Client: The target is the reverse transcriptase RNase H-like domain-containing protein from Austropuccinia psidii MF-1.

Target sequence: MTQERIKAYEKIRKDLTEAPLLLMPDWNIPFKLYIDACGDGLGAALHQVQIIDDKPTEGPVCYISRQFKPTEARYGASQMESLCLVWALKKLHYYLDGIFFEVITDCNSVKSLLSMKTPNRHMLRWQIAIQEYRGNMTIVHKAEKFTRMLMDLAGGH

Starting minibinder: QSKLERRRKAFELFIKAVAKFKESIDEAKEDRDDDDDDDDDDDEIEEDEEIYEDLQRRIRRYEKRLQ

Modelled complex:
Amino acid sequence: MTQERIKAYEKIRKDLTEAPLLLMPDWNIPFKLYIDACGDGLGAALHQVQIIDDKPTEGPVCYISRQFKPTEARYGASQMESLCLVWALKKLHYYLDGIFFEVITDCNSVKSLLSMKTPNRHMLRWQIAIQEYRGNMTIVHKAEKFTRMLMDLAGGH
Amino acid sequence: QSKLERRRKAFELFIKAVAKFKESIDEAKEDRDDDDDDDDDDDEIEEDEEIYEDLQRRIRRYEKRLQ
């Protein structure tokens, strides 16, 4: 039995049994909010970058998901992304109220909604929901690989 | 300071958006007075009025935070 094989086995076993699924939130550190709307539903993951063992380490704090309602399933992709942000802000208010955070999303949809000059009352409700957090929020375009993880959480097959 | 000024500017825009929402509710109520018997419109207006009242309570709360 080689020492390298024993160490590799113990690391894998440790990772499977000791790794917490969720970080405890540090209320002095900004959050990262990943959102994605695809397939049959909405998904969001709330993360932080914490110092763990003297290294900046990104990990999850909370995951949320739900399926689209029948009326929502007929929305276009940009409406679905905006809906996802509005929904996530409401669901995660406990974490996000008064704290700086980044939103990682396809930012074109949300920016277009926020810049709409003659919104109907439905669009106004979504603008207001997002504007409530704009003082603490930065929108960032996300990398493709994280989109796949949120799709799985949103109940994709 | 830049963070505080950003928060205050964003809050001003939030108040303006809520005021525009109220204007839209008031326009919908005037159109209803033209003998529109559709009960679905009345339910939507009532829901939006409740949303508006909740937003006003949140505005008062946020004003205290931004002192």

How does the binder sit?

Consultant: Its two helices lie against the target helix spanning Arg121 to Arg134. Binder Phe14, Val18, Phe21 and Leu55 gather around target Ile128. Binder Asp48 forms salt bridges with target Arg121 and Arg125, while binder Arg58 and Tyr62 engage target Glu132. The start of helix 1 reaches target Phe100 and the stretch from Gly135 to Thr138. All structures and outcomes here are computed, not measured.

Client: Does the first step, V18M, D48Q and Y62E, improve complementarity?

Consultant: No, predicted binding is far worse, so the start remains our reference, the best design so far. Binder Val18 touches target Ile128, Asp48 pairs with the arginines, and Tyr62 hydrogen-bonds to Glu132. The variant cannot be placed reliably, so blaming lost charge pairing or repulsion from Glu132 is only inference.

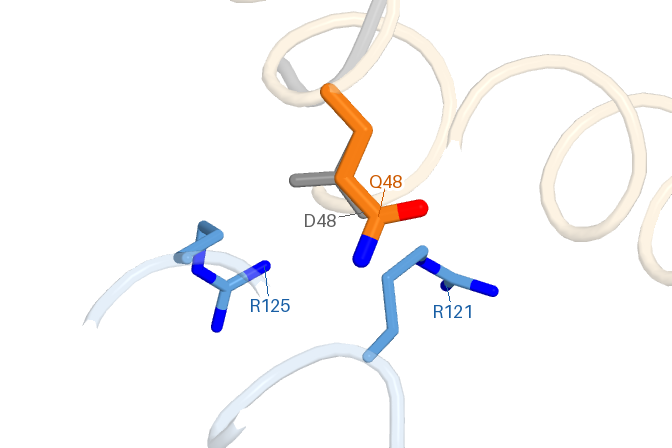
D48Q overlaid on the earlier pose, with the old side chain gray, the new one orange, and target Arg121 and Arg125 blue. The close-ups each come from a single predicted structure, whose polar contacts are dashed; the text goes by what most predictions agree on, which may be fewer bonds.

Client: Do R6M and L55Q make it a weaker binder?

Consultant: Yes, far weaker in the prediction, with no dependable pose. Methionine's side chain cannot reproduce binder Arg6's hydrogen bonds to target Met137's backbone and Thr138, and glutamine is more polar than the leucine against target Ile128. Either could matter.

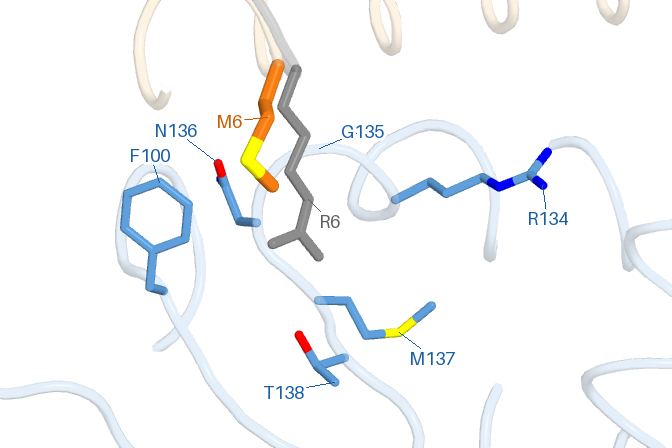
R6M near target Met137 and Thr138.

Client: Would R7Q with I51F outcompete the reference?

Consultant: Plausibly yes; it is predicted to bind better and becomes the reference. Binder Gln7 keeps arginine's contacts with target Phe100, Gly135 and Asn136. On helix 2, Phe51 rests against target Arg125, which isoleucine only grazes. A broad ring suits arginine's flat end, though neither mutation is tested alone.

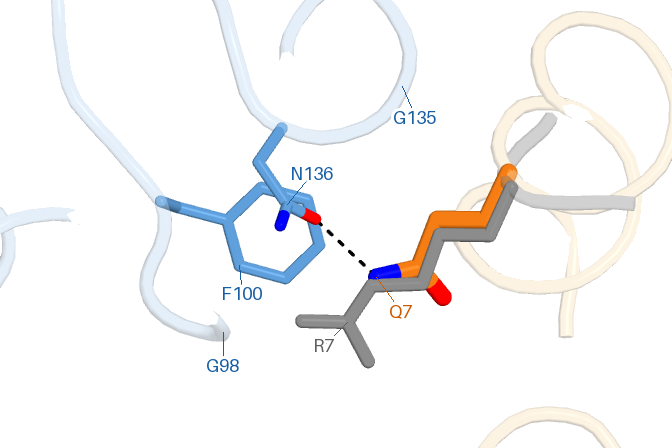
R7Q near target Phe100, Gly135 and Asn136.

Client: Do E47D and D48L improve the fit?

Consultant: No, predicted binding worsens. Binder Leu48 touches target Arg121 but gives up the salt bridges, and the shorter Asp47 loses a faint contact with target Arg125.

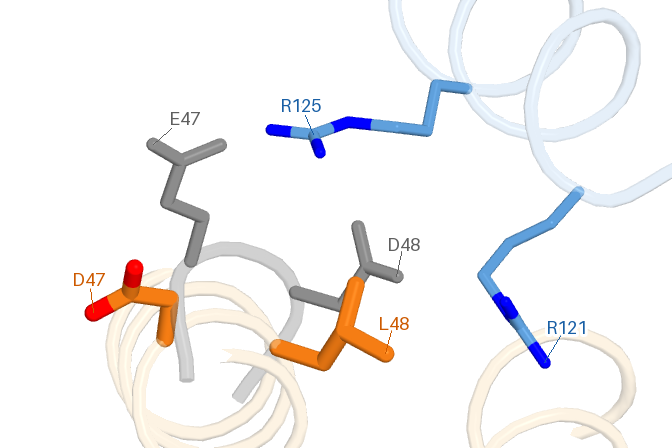
D48L and E47D beside target Arg121 and Arg125.

Client: Might E47Y, D48T and F51L weaken binding?

Consultant: Yes, it is predicted to be much weaker. Binder Tyr47, like the glutamate before it, only brushes target Arg125. Thr48 and Leu51 now do no more, so charge pairing and ring packing vanish together.

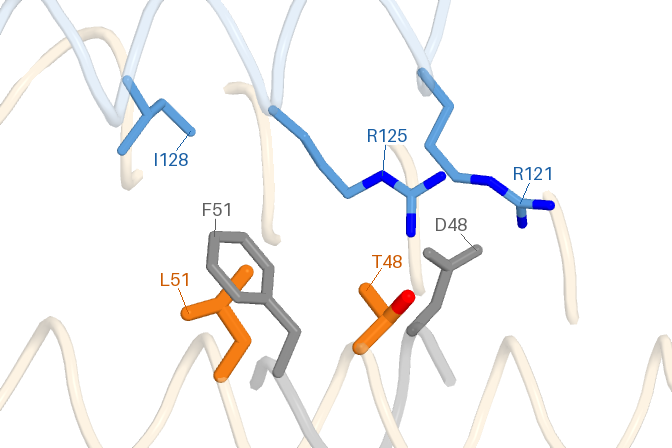
D48T and F51L near target Arg121, Arg125 and Ile128.

Client: Would R6Q, A17L and L55N beat the reference?

Consultant: Plausibly not; they are modelled as about even. Binder Gln6 shifts its hydrogen bonding from the target backbone at Met137 to Arg134 and Gly135. Leu17 reaches target Leu124, Gln127, Ile128 and Gln131, where alanine only skims Ile128, while Asn55 largely loses Ile128. Gains and losses may cancel.

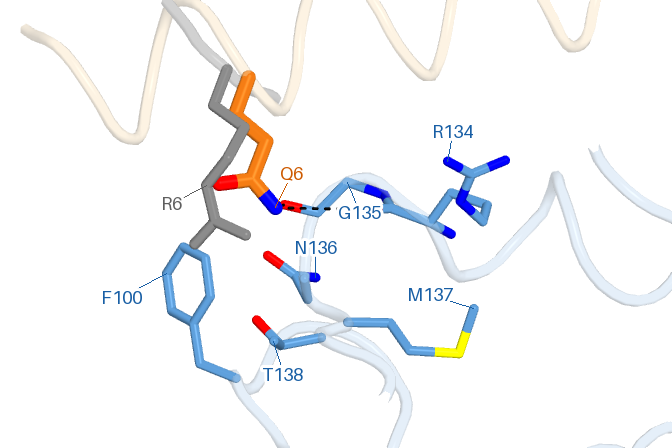
R6Q near target Arg134, Gly135 and Met137.

Client: Do S24V and Y62F improve complementarity?

Consultant: No, computed binding falls sharply. Both mutations remove a hydroxyl. Binder Val24 touches target Arg121 and Leu124 without serine's hydrogen bonds to Arg121, and Phe62 loses hold of target Glu132.

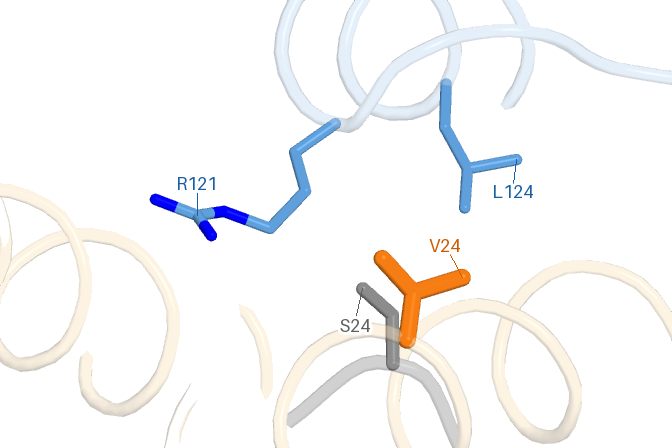
S24V beside target Arg121 and Leu124.

Client: Is the binder weaker with R6Q and D41E?

Consultant: Not weaker, just about equivalent in the prediction. Binder Gln6 bonds to the backbone of target Gly135 instead of Met137, apparently an even trade. Binder position 41 makes no lasting contact either way.

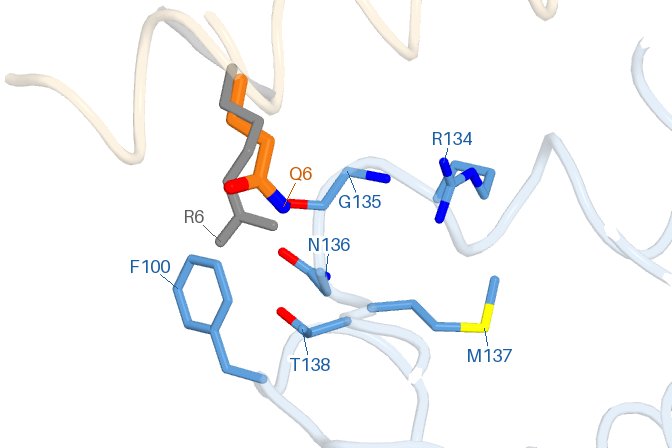
R6Q near target Gly135 and Met137.

Client: Would R6Q, A10G and E30A outcompete the reference?

Consultant: Plausibly yes; predicted binding improves, and all three are carried forward. Binder Gln6 again bonds to target Gly135. Gly10 loses alanine's backbone hydrogen bond to target Gln131 and most of its contact with Arg134, while position 30 stays off the interface. These contacts don't explain the gain.

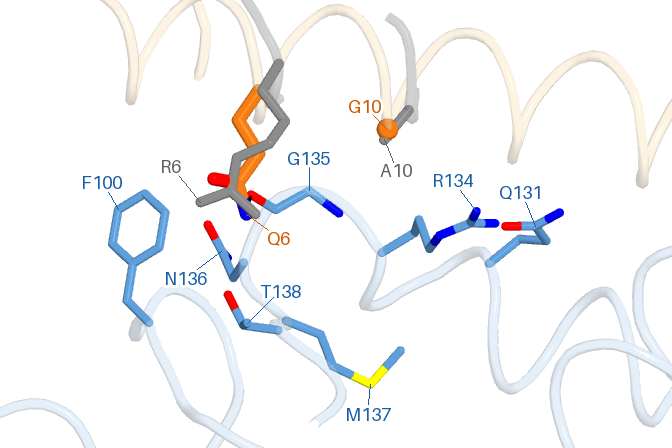
R6Q and A10G near target Gln131, Arg134 and Gly135.

Client: Do K3S, F51I and Y62H give a better fit?

Consultant: No, predicted binding is far worse. Binder Ser3 still meets target Phe100, and His62 keeps the hydrogen bond to target Glu132. The clearest loss is at binder position 51, where isoleucine scarcely reaches Arg125 and leaves Ile128, though its share is uncertain.

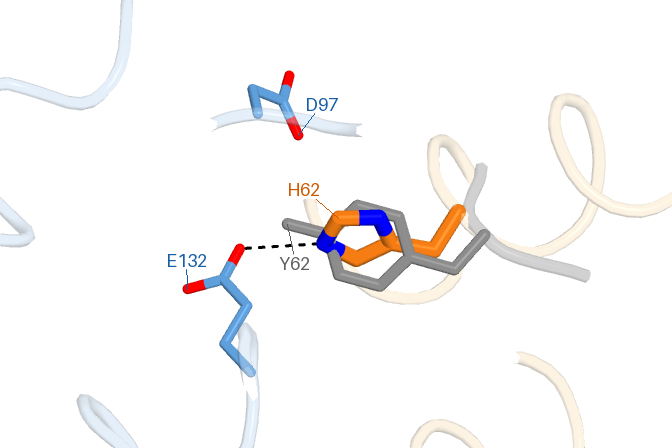
Y62H near target Asp97 and Glu132.

Client: Could you tell me if L13E, A17L and D48L weaken it?

Consultant: Expected binding is about the same, so the reference stands. Binder residue 13 moves from target Arg134 to Gln131, and Leu48 forfeits the salt bridges. Leu17 adds target Gln127 and Gln131 to alanine's Ile128 contact, which may compensate.

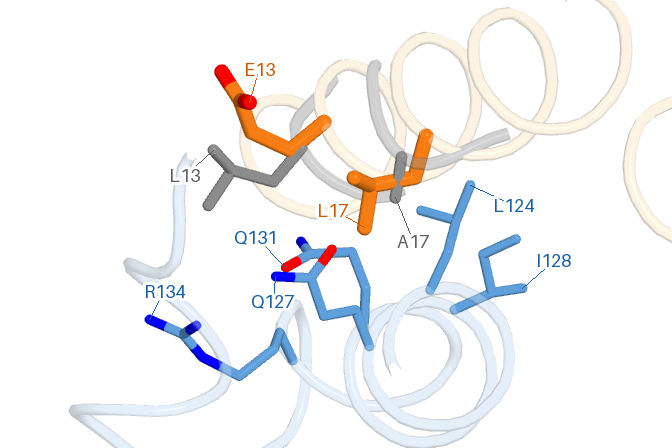
A17L and L13E near target Gln127, Ile128, Gln131 and Arg134.

Client: Would F14Y, R58K and Y62K win against the reference?

Consultant: No, that variant is predicted to lose. Binder Tyr14 keeps phenylalanine's contacts, and Lys58 keeps the salt bridge to target Glu132. Lys62 touches Glu132 without tyrosine's hydrogen bond, one possible cost.

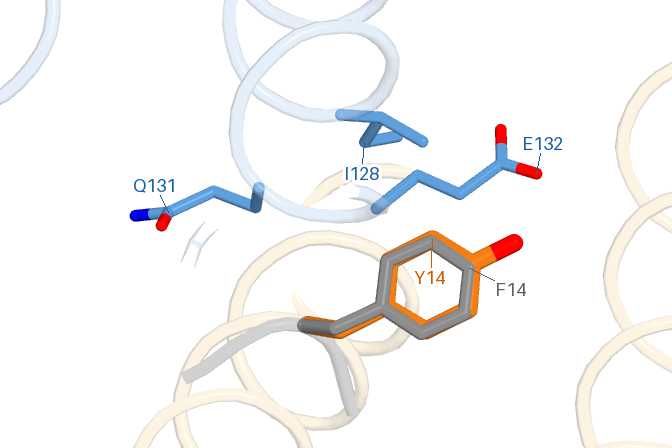
F14Y beside target Ile128, Gln131 and Glu132.

Client: Do A17D, S24V and F51Q improve complementarity?

Consultant: No, modelled binding worsens greatly. Binder Asp17 trades contact with target Ile128 for a hydrogen bond to Gln131. Val24 again loses the hydrogen bonds to target Arg121, and Gln51 surrenders the ring's packing against Arg125 and Ile128. Polar groups may suit that nonpolar patch poorly.

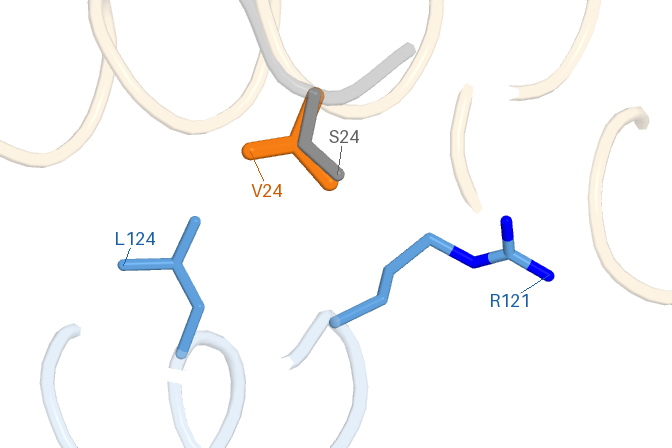
S24V near target Arg121 and Leu124.

Client: Do L13E, F21L and D48L make a weaker binder?

Consultant: Yes, weaker by prediction. Binder Leu21 keeps target Leu124 and Ile128 but loses phenylalanine's reach to Arg121 and Arg125. Glu13 and Leu48 make only glancing contacts. That pair is tolerated alongside A17L, suggesting that Leu17 helps, Leu21 hurts, or both.

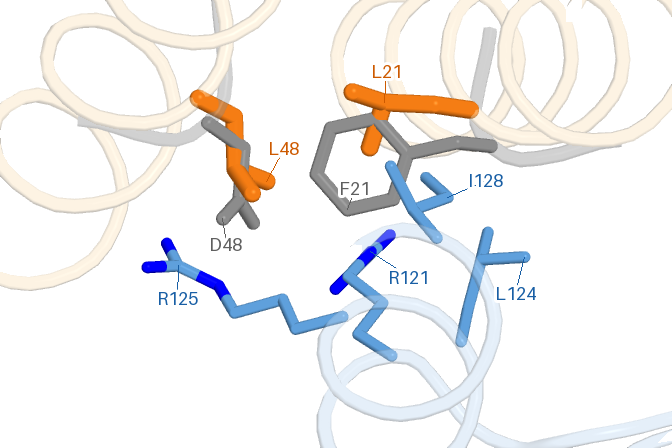
F21L and D48L near target Arg121, Leu124, Arg125 and Ile128.

Client: Would K3E with F21L outcompete the reference?

Consultant: No, it is expected to lose. Binder Glu3 still lies against target Phe100, but Leu21 again misses target Arg125. The smaller side chain is a reasonable suspect, although the charge reversal could contribute.

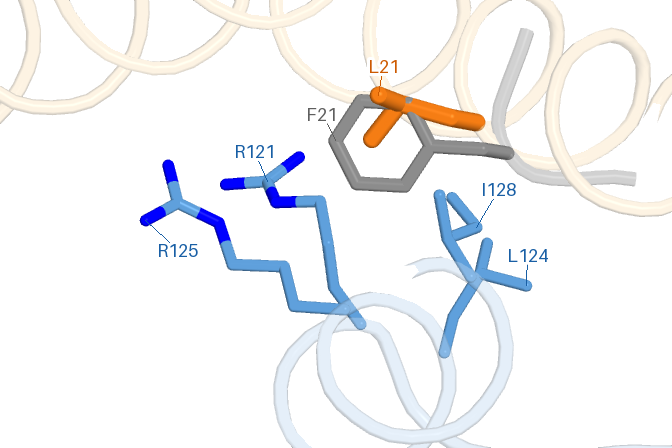
F21L beside target Arg121, Leu124, Arg125 and Ile128.

Client: Do I25E, E44D and D48E improve the fit?

Consultant: No, predicted binding is far worse, and no trustworthy placement emerges. In the reference, binder Ile25 and Glu44 only graze target Arg121, while Asp48 pairs with it and Arg125. Extra negative charge seems insufficient here, but the cause is unresolved.

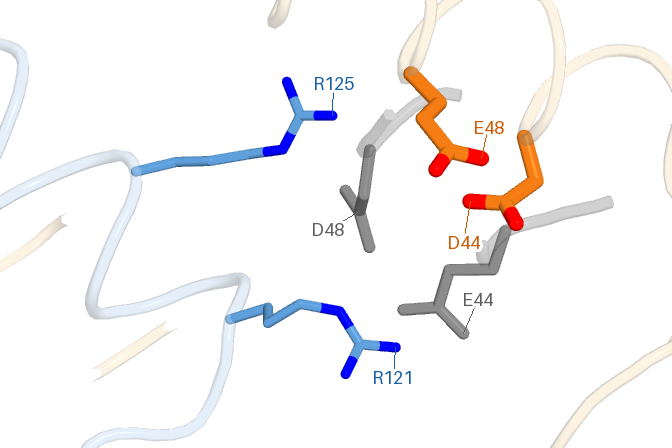
D48E and E44D overlaid on the earlier pose, near target Arg121 and Arg125.

Client: Which design is best overall?

Consultant: The one from step nine, carrying R6Q, R7Q, A10G, E30A and I51F. It is predicted to bind far better than the start, with a confidently modelled interface.

Final sequence: QSKLEQQRKGFELFIKAVAKFKESIDEAKADRDDDDDDDDDDDEIEEDEEFYEDLQRRIRRYEKRLQ

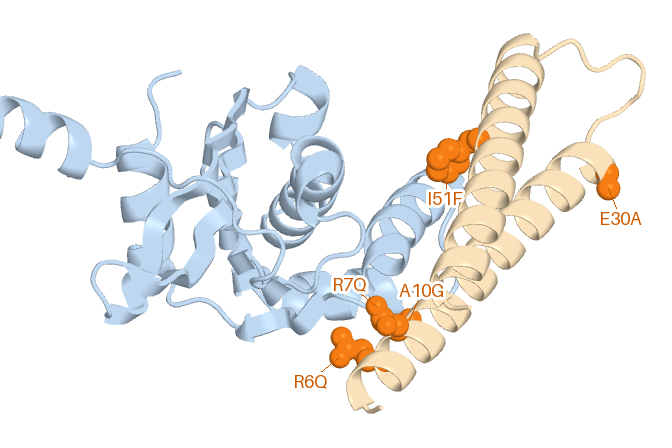
The final complex, with the target pale blue, the binder pale orange, and side chains that differ from the start as orange spheres.

Client: What does this target want from a binder?

Consultant: The predictions favor nonpolar cover for target Ile128, from binder Phe14, Ala17, Val18, Phe21, Phe51 and Leu55, with the rings at 21 and 51 also meeting target Arg125. Around that core they favor particular polar partners: binder Ser24 for target Arg121, Asp48 for Arg121 and Arg125, and Arg58 and Tyr62 for Glu132. Glutamines at binder positions 6 and 7 suit the target's Gly135 and Asn136 loop, and position 17 appears to have room for leucine.

They disfavor replacing those two rings, putting valine at 24, or exchanging Tyr62, even for a histidine that keeps its hydrogen bond. Variants without Asp48 lose except when Leu17 is present. Because every step combines mutations, these single-position preferences remain inferences.